The target is an ImmA/IrrE family metallo-endopeptidase from Bacillaceae.

Target sequence: MDIKKKVDQLVRTHNTNNPYVIAEAMGIVVRHVPLGNILGFHTRQCRVSLIHVNESLSTEQQIFTCSHEMGHAILHPEVSTPFLKSSTYFSNEKIEKEANEFAIELLLSKEVVNPITVQDAIESYRIPKQLLYKKIYP

Starting minibinder sequence: NMYAENAIKKIERFIKAVAESGIDEETKESLLKRARELVKLLKENDYTDEQIDNLMFMLPSMQEGFAEAMAQ

Predicted structure:
């Protein structure tokens, strides 16, 4: 599966890398709700994908979390796994790695006019360098 | 917390139903892992009733996956 190609097509189709705009266009419901220590998760019920994002996160972390769960909604629609801070960065599960890759490709997409930099991802979005490896060392 | 205990009981009934089912082992193990993780989260954290309600959205999604596996 070529996740970058999938993401690039989505950004071109919707003329944005904003996951909230893409979710609305695709009929994916996004909720910002209290989730305690859980960053977010994806559920699918009656063929409708729901993304649940912890309302207490910073705006940047909510965007990354939404992008990660959109990866599940698009790539693994039957998966419902809580997105914990510890599992974001160091999961060995293929589906979590793919969701992280999806989010990173979306956030850093060069298909938009003013893409964010790797430095923005580290400093503003608090994404660990380990997840950004391919973007740092292409 | 009685609200958390009632939520856990619902998930544990689902866990029992999955464990006793004849669905394929890969799907069974996946559903059990996810349901047990949710139980662990609820037991180890002091969530509010509202937070529990939100986390419980995971259960109907797992129940749908179980029903689909049973139909195979």
């Amino acid at each position: 599966m070529d996740i970058k190609k999938k993401v690039d097509q989505l950004v071109r189709t919707h003329n944005t890398n904003n996951p909230y705009v893409i979710a609305e266009a695709m009929g994916i419901v996004v909720r910002h709700v209290p989730l305690g220590n859980i960053l977010g998760f994806h559920t699918r019920q009656c063929r409708v994908s729901l993304i649940h994002v912890n309302e207490s996160l910073s705006t940047e972390q909510q965007i990354f979390t939404c992008s990660h769960e959109m990866g599940h909604a698009i790539l693994h629609p039957e998966v419902s796994t809580p997105f914990l801070k510890s599992s974001t960065y160091f999961s060995n599960e293929k589906i979590e790695k793919e969701a992280n890759e999806f989010a990173i490709e979306l956030l850093l997409s060069k298909e938009v006019v003013n893409p964010i930099t790797v430095q923005d991802a580290i400093e503003s979005y608090r994404i660990p360098k380990q997840l950004l490896y391919k973007k740092i060392y292409p | 917390n009685m609200y958390a205990e009632n939520a856990i009981k619902k998930i544990e009934r689902f866990i029992k139903a999955v464990a006793e089912s004849g669905i394929d082992e890969e799907t069974k193990e996946s559903l059990l892992k996810r349901a047990r993780e949710l139980v662990k989260l609820l037991k180890e954290n002091d969530y509010t009733d509202e937070q529990i309600d939100n986390l419980m959205f995971m259960l109907p999604s797992m129940q749908e996956g179980f029903a689909e596996a049973m139909a195979q």

All structures and binding effects described here come from computation, not from measurement.

## Variant 1: positions 54, 61 and 68

The binder receives alanine in place of Asn54, proline in place of Ser61 and tyrosine in place of Glu68, all in helix 3. Together they are predicted to impair binding severely, leaving no reliable docked structure.

In the parent sequence, Asn54 hydrogen-bonds to the target's Arg31 and Pro34 backbone, and Ser61 to its Ser80 and Arg44 backbone. Neither replacement side chain can make such bonds, and proline may also distort the helix. The three effects cannot be separated.

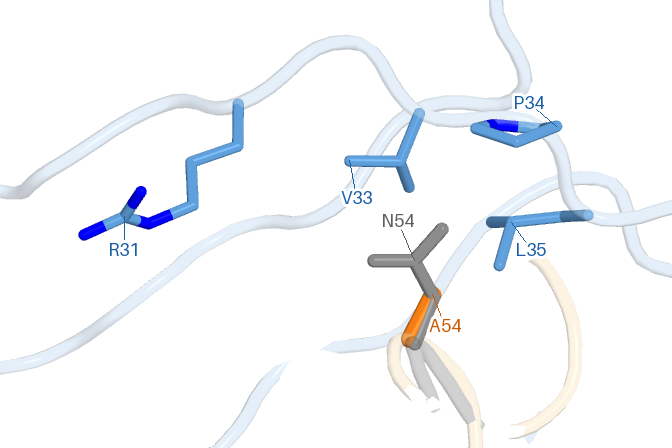
Alanine in place of Asn54 near target Arg31, Val33 and Pro34, with the old side chain gray, the new one orange and target residues blue. Each close-up shows one of several predicted models, with close polar atoms joined by dashes; only those that persist from model to model count as bonds in the text.

## Variant 2: position 64

Leucine in place of the binder's Glu64 is predicted to destabilize the complex. This helix 3 glutamate rests against the target's Gln45 and hydrogen-bonds to the backbone of Cys46. Leucine keeps neither contact, probably because a hydrocarbon side chain has nothing to offer a polar backbone group.

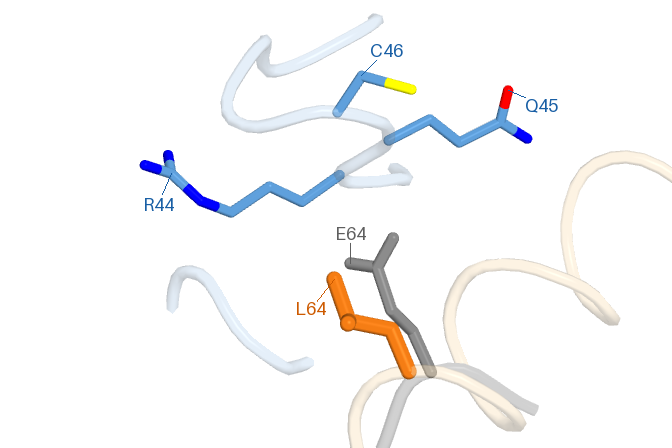
Leucine in place of Glu64, with target Arg44, Gln45 and Cys46.

## Variant 3: positions 37 and 64

With valine in place of Glu37 and tryptophan in place of Glu64, the binder is predicted to bind less well. Val37, in helix 2, gains a contact with the target's Pro82, but Trp64 loses hold of Gln45 and Cys46. That loss echoes the leucine result, though valine's own effect is unknown.

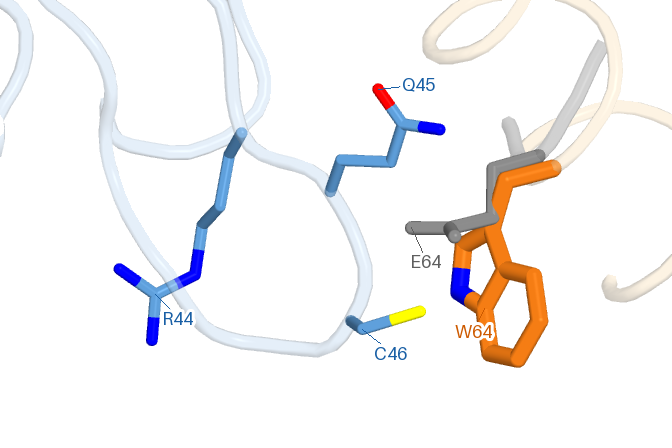
Tryptophan in place of Glu64, with target Arg44, Gln45 and Cys46.

## Variant 4: positions 37, 47 and 68

This variant combines valine in place of Glu37, leucine in place of Tyr47 and aspartate in place of Glu68. It is predicted to destabilize the complex greatly.

The binder's Tyr47, in the loop before helix 3, lies against the target's Gly36 and Asn37 and hydrogen-bonds to the latter. Leucine gives all of this up. Val37 again reaches target Pro82, and the shorter Asp68 no longer sits near the like charge of target Glu78, so the lost tyrosine is the likeliest cause.

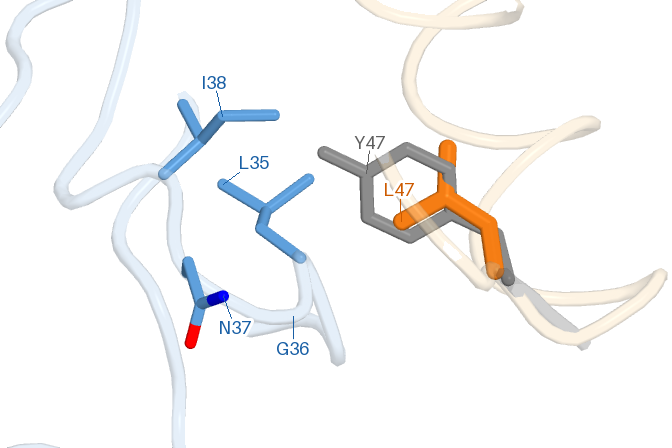
Leucine in place of Tyr47, with target residues Leu35 to Ile38.

## Variant 5: position 51

Arginine in place of the binder's Gln51 is predicted to impair binding sharply. The glutamine, in helix 3, sits against the target's Pro34 and Leu35. With arginine, the binder finds no dependable placement; a long, charged side chain may be hard to accommodate against this nonpolar stretch of loop.

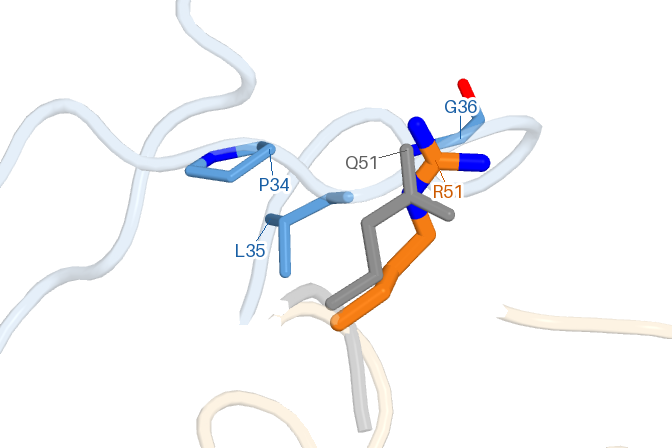
Arginine in place of Gln51, with target Pro34, Leu35 and Gly36.

## Variant 6: position 54

Methionine in place of the binder's Asn54 is predicted to destabilize the complex severely, and the binding arrangement becomes uncertain. Methionine could in principle keep the contact with target Val33, but it cannot reproduce the amide's hydrogen bonds to Arg31 and the Pro34 backbone. This lone mutation suggests that the site needs a compact polar group.

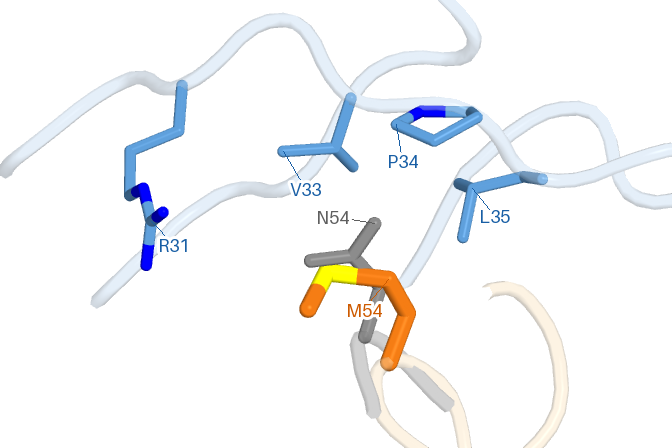
Methionine in place of Asn54, with target Arg31, Val33, Pro34 and Leu35.

## Variant 7: position 47

Putting alanine in place of the binder's Tyr47 is predicted to impair binding greatly. A methyl group cannot reach the target's Gly36 and Asn37, and farther away the binder's Ser61 loses its contact with target Thr43. The tyrosine may therefore help seat the whole helix, and its loss could suffice to explain variant 4.

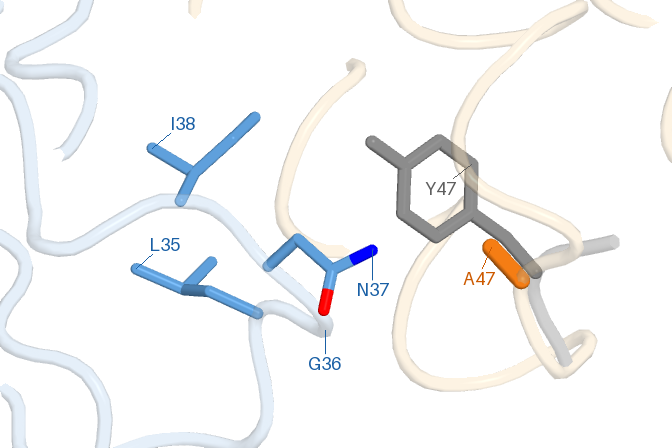
Alanine in place of Tyr47, with target residues Leu35 to Ile38.

## Variant 8: position 60

Alanine in place of the binder's Pro60 is predicted to stabilize the complex, and this variant becomes the parent sequence.

Both residues only graze the target's Gln45, and the binder's Leu41 actually loses its contact with target Pro82, so the contacts do not explain the gain. Proline lacks the backbone NH needed for helical hydrogen bonding, so alanine may steady helix 3, which carries much of the interface.

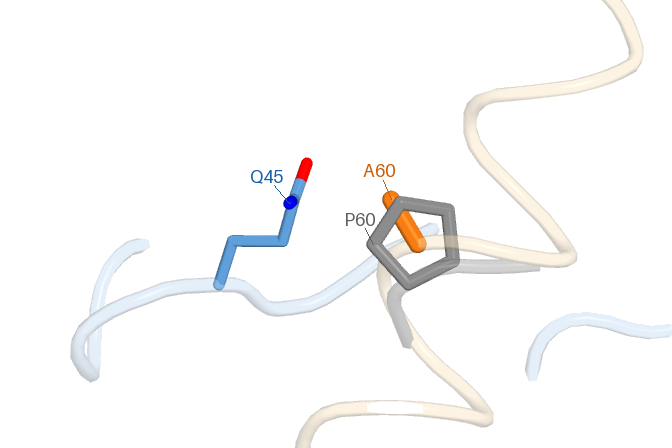
Alanine in place of Pro60, with target Gln45.

## Variant 9: position 57

With tyrosine in place of the binder's Phe57, predicted binding is essentially unchanged, and the mutation is not kept. Either ring, projecting from helix 3, nestles against Arg31, Phe41, Leu50 and His52 on the target's strands. The added hydroxyl appears to be tolerated without finding a partner.

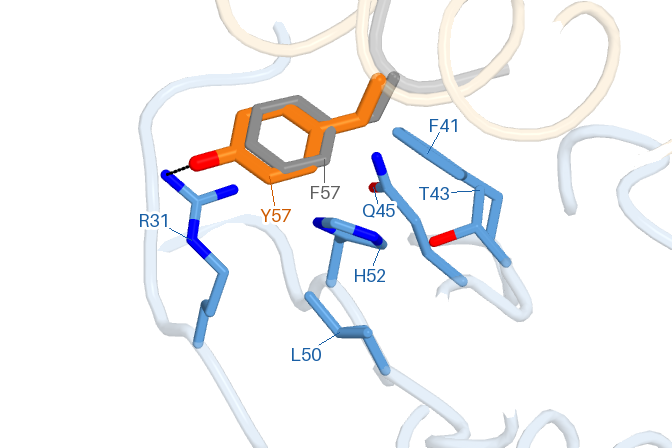
Tyrosine in place of Phe57, with target Arg31, Phe41, Leu50 and His52.

## Variant 10: positions 58 and 64

Lysine in place of Met58 and aspartate in place of Glu64 are together predicted to destabilize the complex drastically, with no trustworthy docking.

The binder's Met58 normally fits against target Phe41, Ser80 and Pro82, a largely nonpolar patch where a charge would probably be costly. Aspartate keeps glutamate's charge but may be too short to reach the target's Cys46 backbone. Either mutation could be responsible.

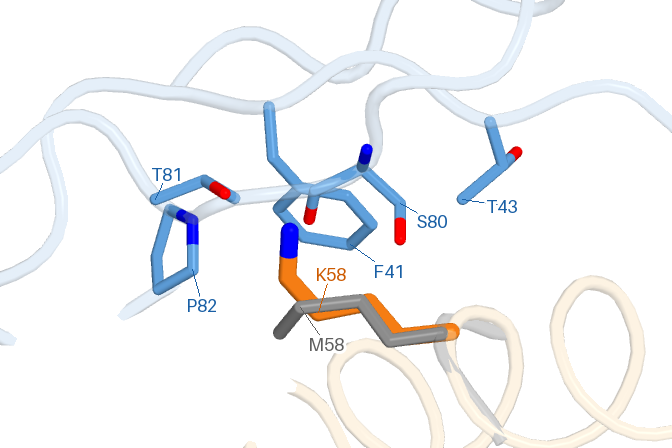
Lysine in place of Met58, overlaid on the parent's pose, with target Phe41, Ser80 and Pro82.

## Variant 11: positions 47, 54 and 55

Here the binder has leucine in place of Tyr47, threonine in place of Asn54 and alanine in place of Leu55. The combination is predicted to impair binding severely and yields no well-defined complex.

Two positions already seen to be sensitive change at once, putting the hydrogen bonds to target Asn37, Arg31 and Pro34 at risk. Alanine also removes the bulk that Leu55 sets against target Ile38, though its share of the loss is unknown.

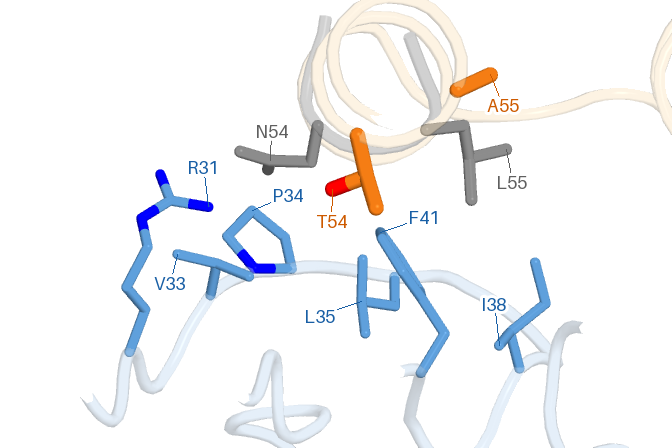
Threonine in place of Asn54 and alanine in place of Leu55, overlaid on the parent's pose, with target Arg31, Val33, Pro34 and Ile38.

## Variant 12: position 64

Phenylalanine in place of the binder's Glu64 is predicted to impair binding. The ring does lean on the target's Cys46, but the backbone hydrogen bond and the Gln45 contact are gone. Nonpolar contact seems a poor substitute for the polar interaction here.

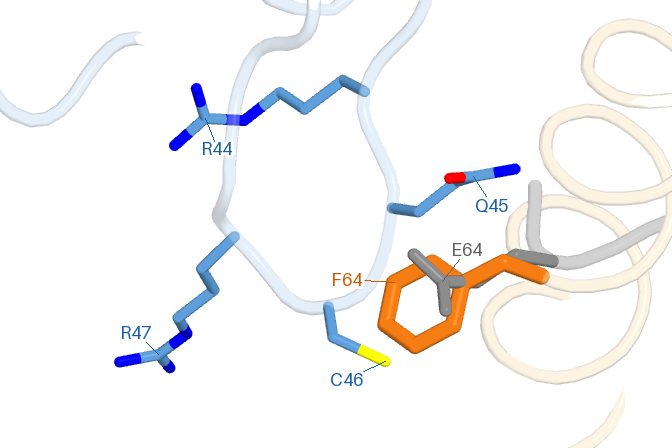
Phenylalanine in place of Glu64, with target residues Arg44 to Arg47.

## Variant 13: positions 9 and 65

Alanine in place of Lys9 and histidine in place of Gly65 are predicted to improve binding, and both enter the parent sequence.

The binder's His65 reaches the target's Glu78, which glycine could not, and binder Leu41 regains its contact with target Pro82. Replacing flexible glycine may also firm up helix 3. Position 9, in helix 1, stays off the interface, but an indirect contribution cannot be excluded.

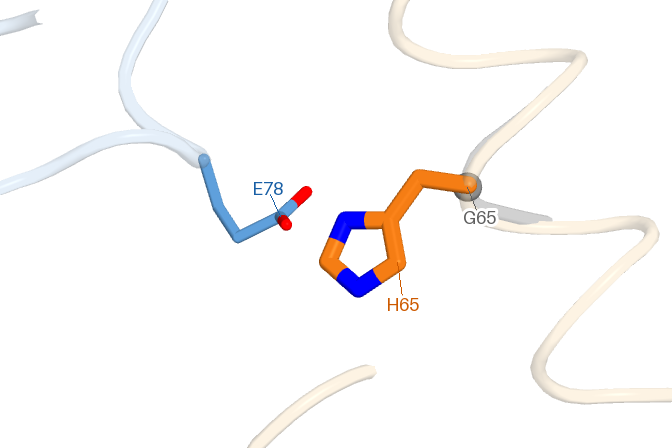
Histidine in place of Gly65, with target Glu78.

## Variant 14: positions 55, 58 and 61

The binder takes histidine in place of Leu55, serine in place of Met58 and leucine in place of Ser61. These mutations are predicted to destabilize the complex greatly, and its geometry becomes unreliable.

Leu55 and Met58 cover the target's Ile38, Phe41 and Pro82, while Ser61 sits against Thr43 and hydrogen-bonds to the Arg44 backbone. The variant puts polar groups on the nonpolar patch and a bulky hydrocarbon at the polar site, and any of these mismatches could matter.

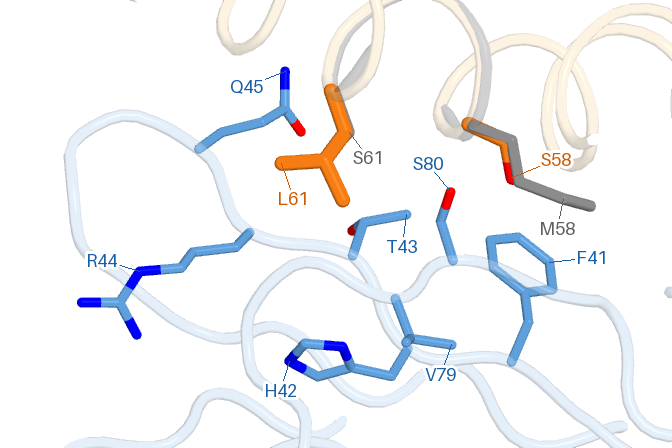
Leucine in place of Ser61 and serine in place of Met58, overlaid on the parent's pose, with target Phe41, Thr43, Arg44 and Ser80.

## Variant 15: positions 1, 11 and 34

Serine in place of Asn1, valine in place of Ile11 and glutamine in place of Arg34 are predicted to stabilize the complex. All three are carried forward.

The binder's Arg34, in helix 2, only brushes the target loop from Glu78 to Thr81, whereas glutamine settles against Val79 and hydrogen-bonds to the Ser80 backbone. Binder Ser61 also regains a hydrogen bond to target Ser80, although Phe57 slips off target Phe41 and Glu68 again lies near target Glu78. Positions 1 and 11 make no lasting contact, so Gln34 is a plausible but unproven source of the gain.

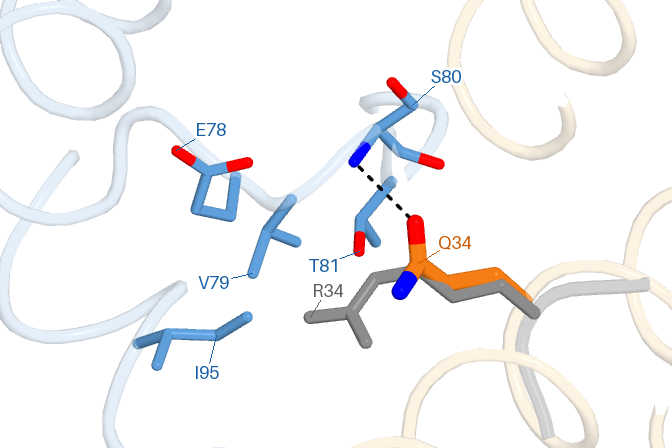
Glutamine in place of Arg34, with target residues Glu78 to Thr81.

## Variant 16: position 51

Valine in place of the binder's Gln51 leaves the predicted stability about the same, so the parent sequence stands. Valine keeps the contacts with target Pro34 and Leu35, and binder Glu68 moves clear of target Glu78 without evident benefit. Taken with the arginine result, this suggests that position 51 needs a modest, uncharged side chain rather than an amide specifically.

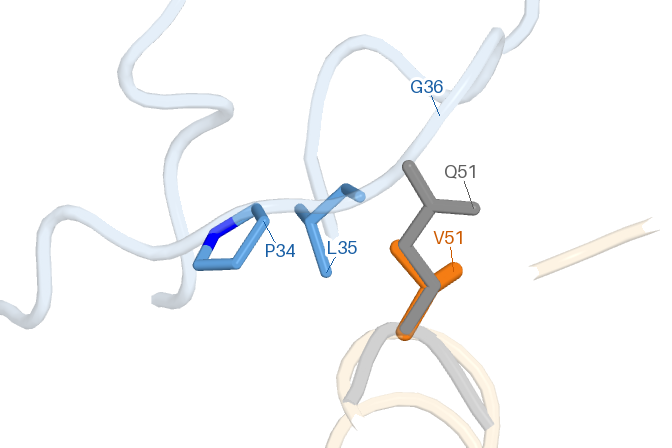
Valine in place of Gln51, with target Pro34, Leu35 and Gly36.

## Variant 17: positions 50, 64 and 68

Aspartate in place of Glu50, tyrosine in place of Glu64 and isoleucine in place of Glu68 are predicted to impair binding.

The binder's shorter Asp50 scarcely reaches target Pro34. Tyr64 lies against target Gln45 and Cys46 but lacks the backbone hydrogen bond. Ile68 removes the like-charge pairing with target Glu78, but any benefit is apparently outweighed.

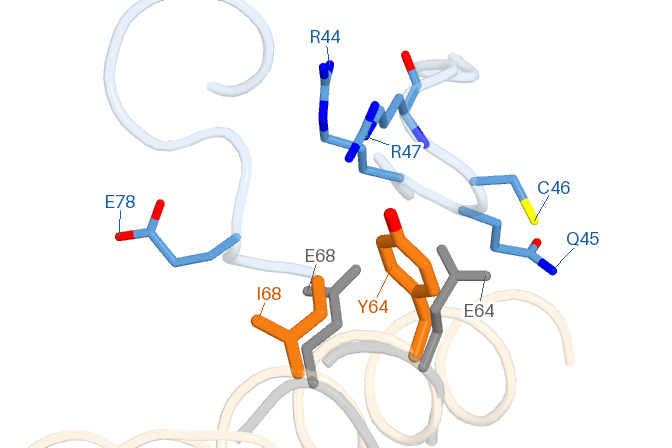
Tyrosine in place of Glu64 and isoleucine in place of Glu68, with target Gln45, Cys46 and Glu78.

## The resulting design

The best design is variant 15, carrying Ser1, Ala9, Val11, Gln34, Ala60 and His65. It is predicted to bind far better than the starting design, with a confidently modelled interface.

Final sequence: SMYAENAIAKVERFIKAVAESGIDEETKESLLKQARELVKLLKENDYTDEQIDNLMFMLASMQEHFAEAMAQ

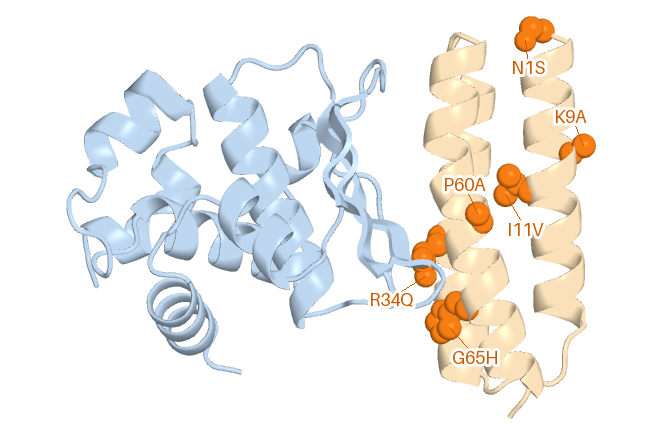
The whole final complex, with the target pale blue, the binder pale orange and side chains that differ from the start as orange spheres.

The predictions favor a binder whose helix 3 combines a nonpolar center with well-placed hydrogen bonds. The center uses Leu55 and Met58 against target Ile38, Phe41 and Pro82, and an aromatic ring at 57 against target Arg31, Leu50 and His52. Around it, the clearest preferences are Tyr47 for target Asn37, Asn54 for target Arg31 and Pro34, and Glu64 for the target's Cys46 backbone. A small polar Ser61 also looks suitable, although it, Leu55 and Met58 were changed only in combinations.

The predictions also favor alanine over proline at 60 and accept glutamine or valine at 51. His65 and Gln34, each introduced with other mutations, extend contact along the target's Glu78 to Ser80 loop, while binder Lys33 keeps an untested salt bridge to target Glu93. The changes to avoid are arginine at 51, nonpolar replacements for Tyr47, Asn54 or Glu64, and probably polar or charged replacements for Leu55 and Met58.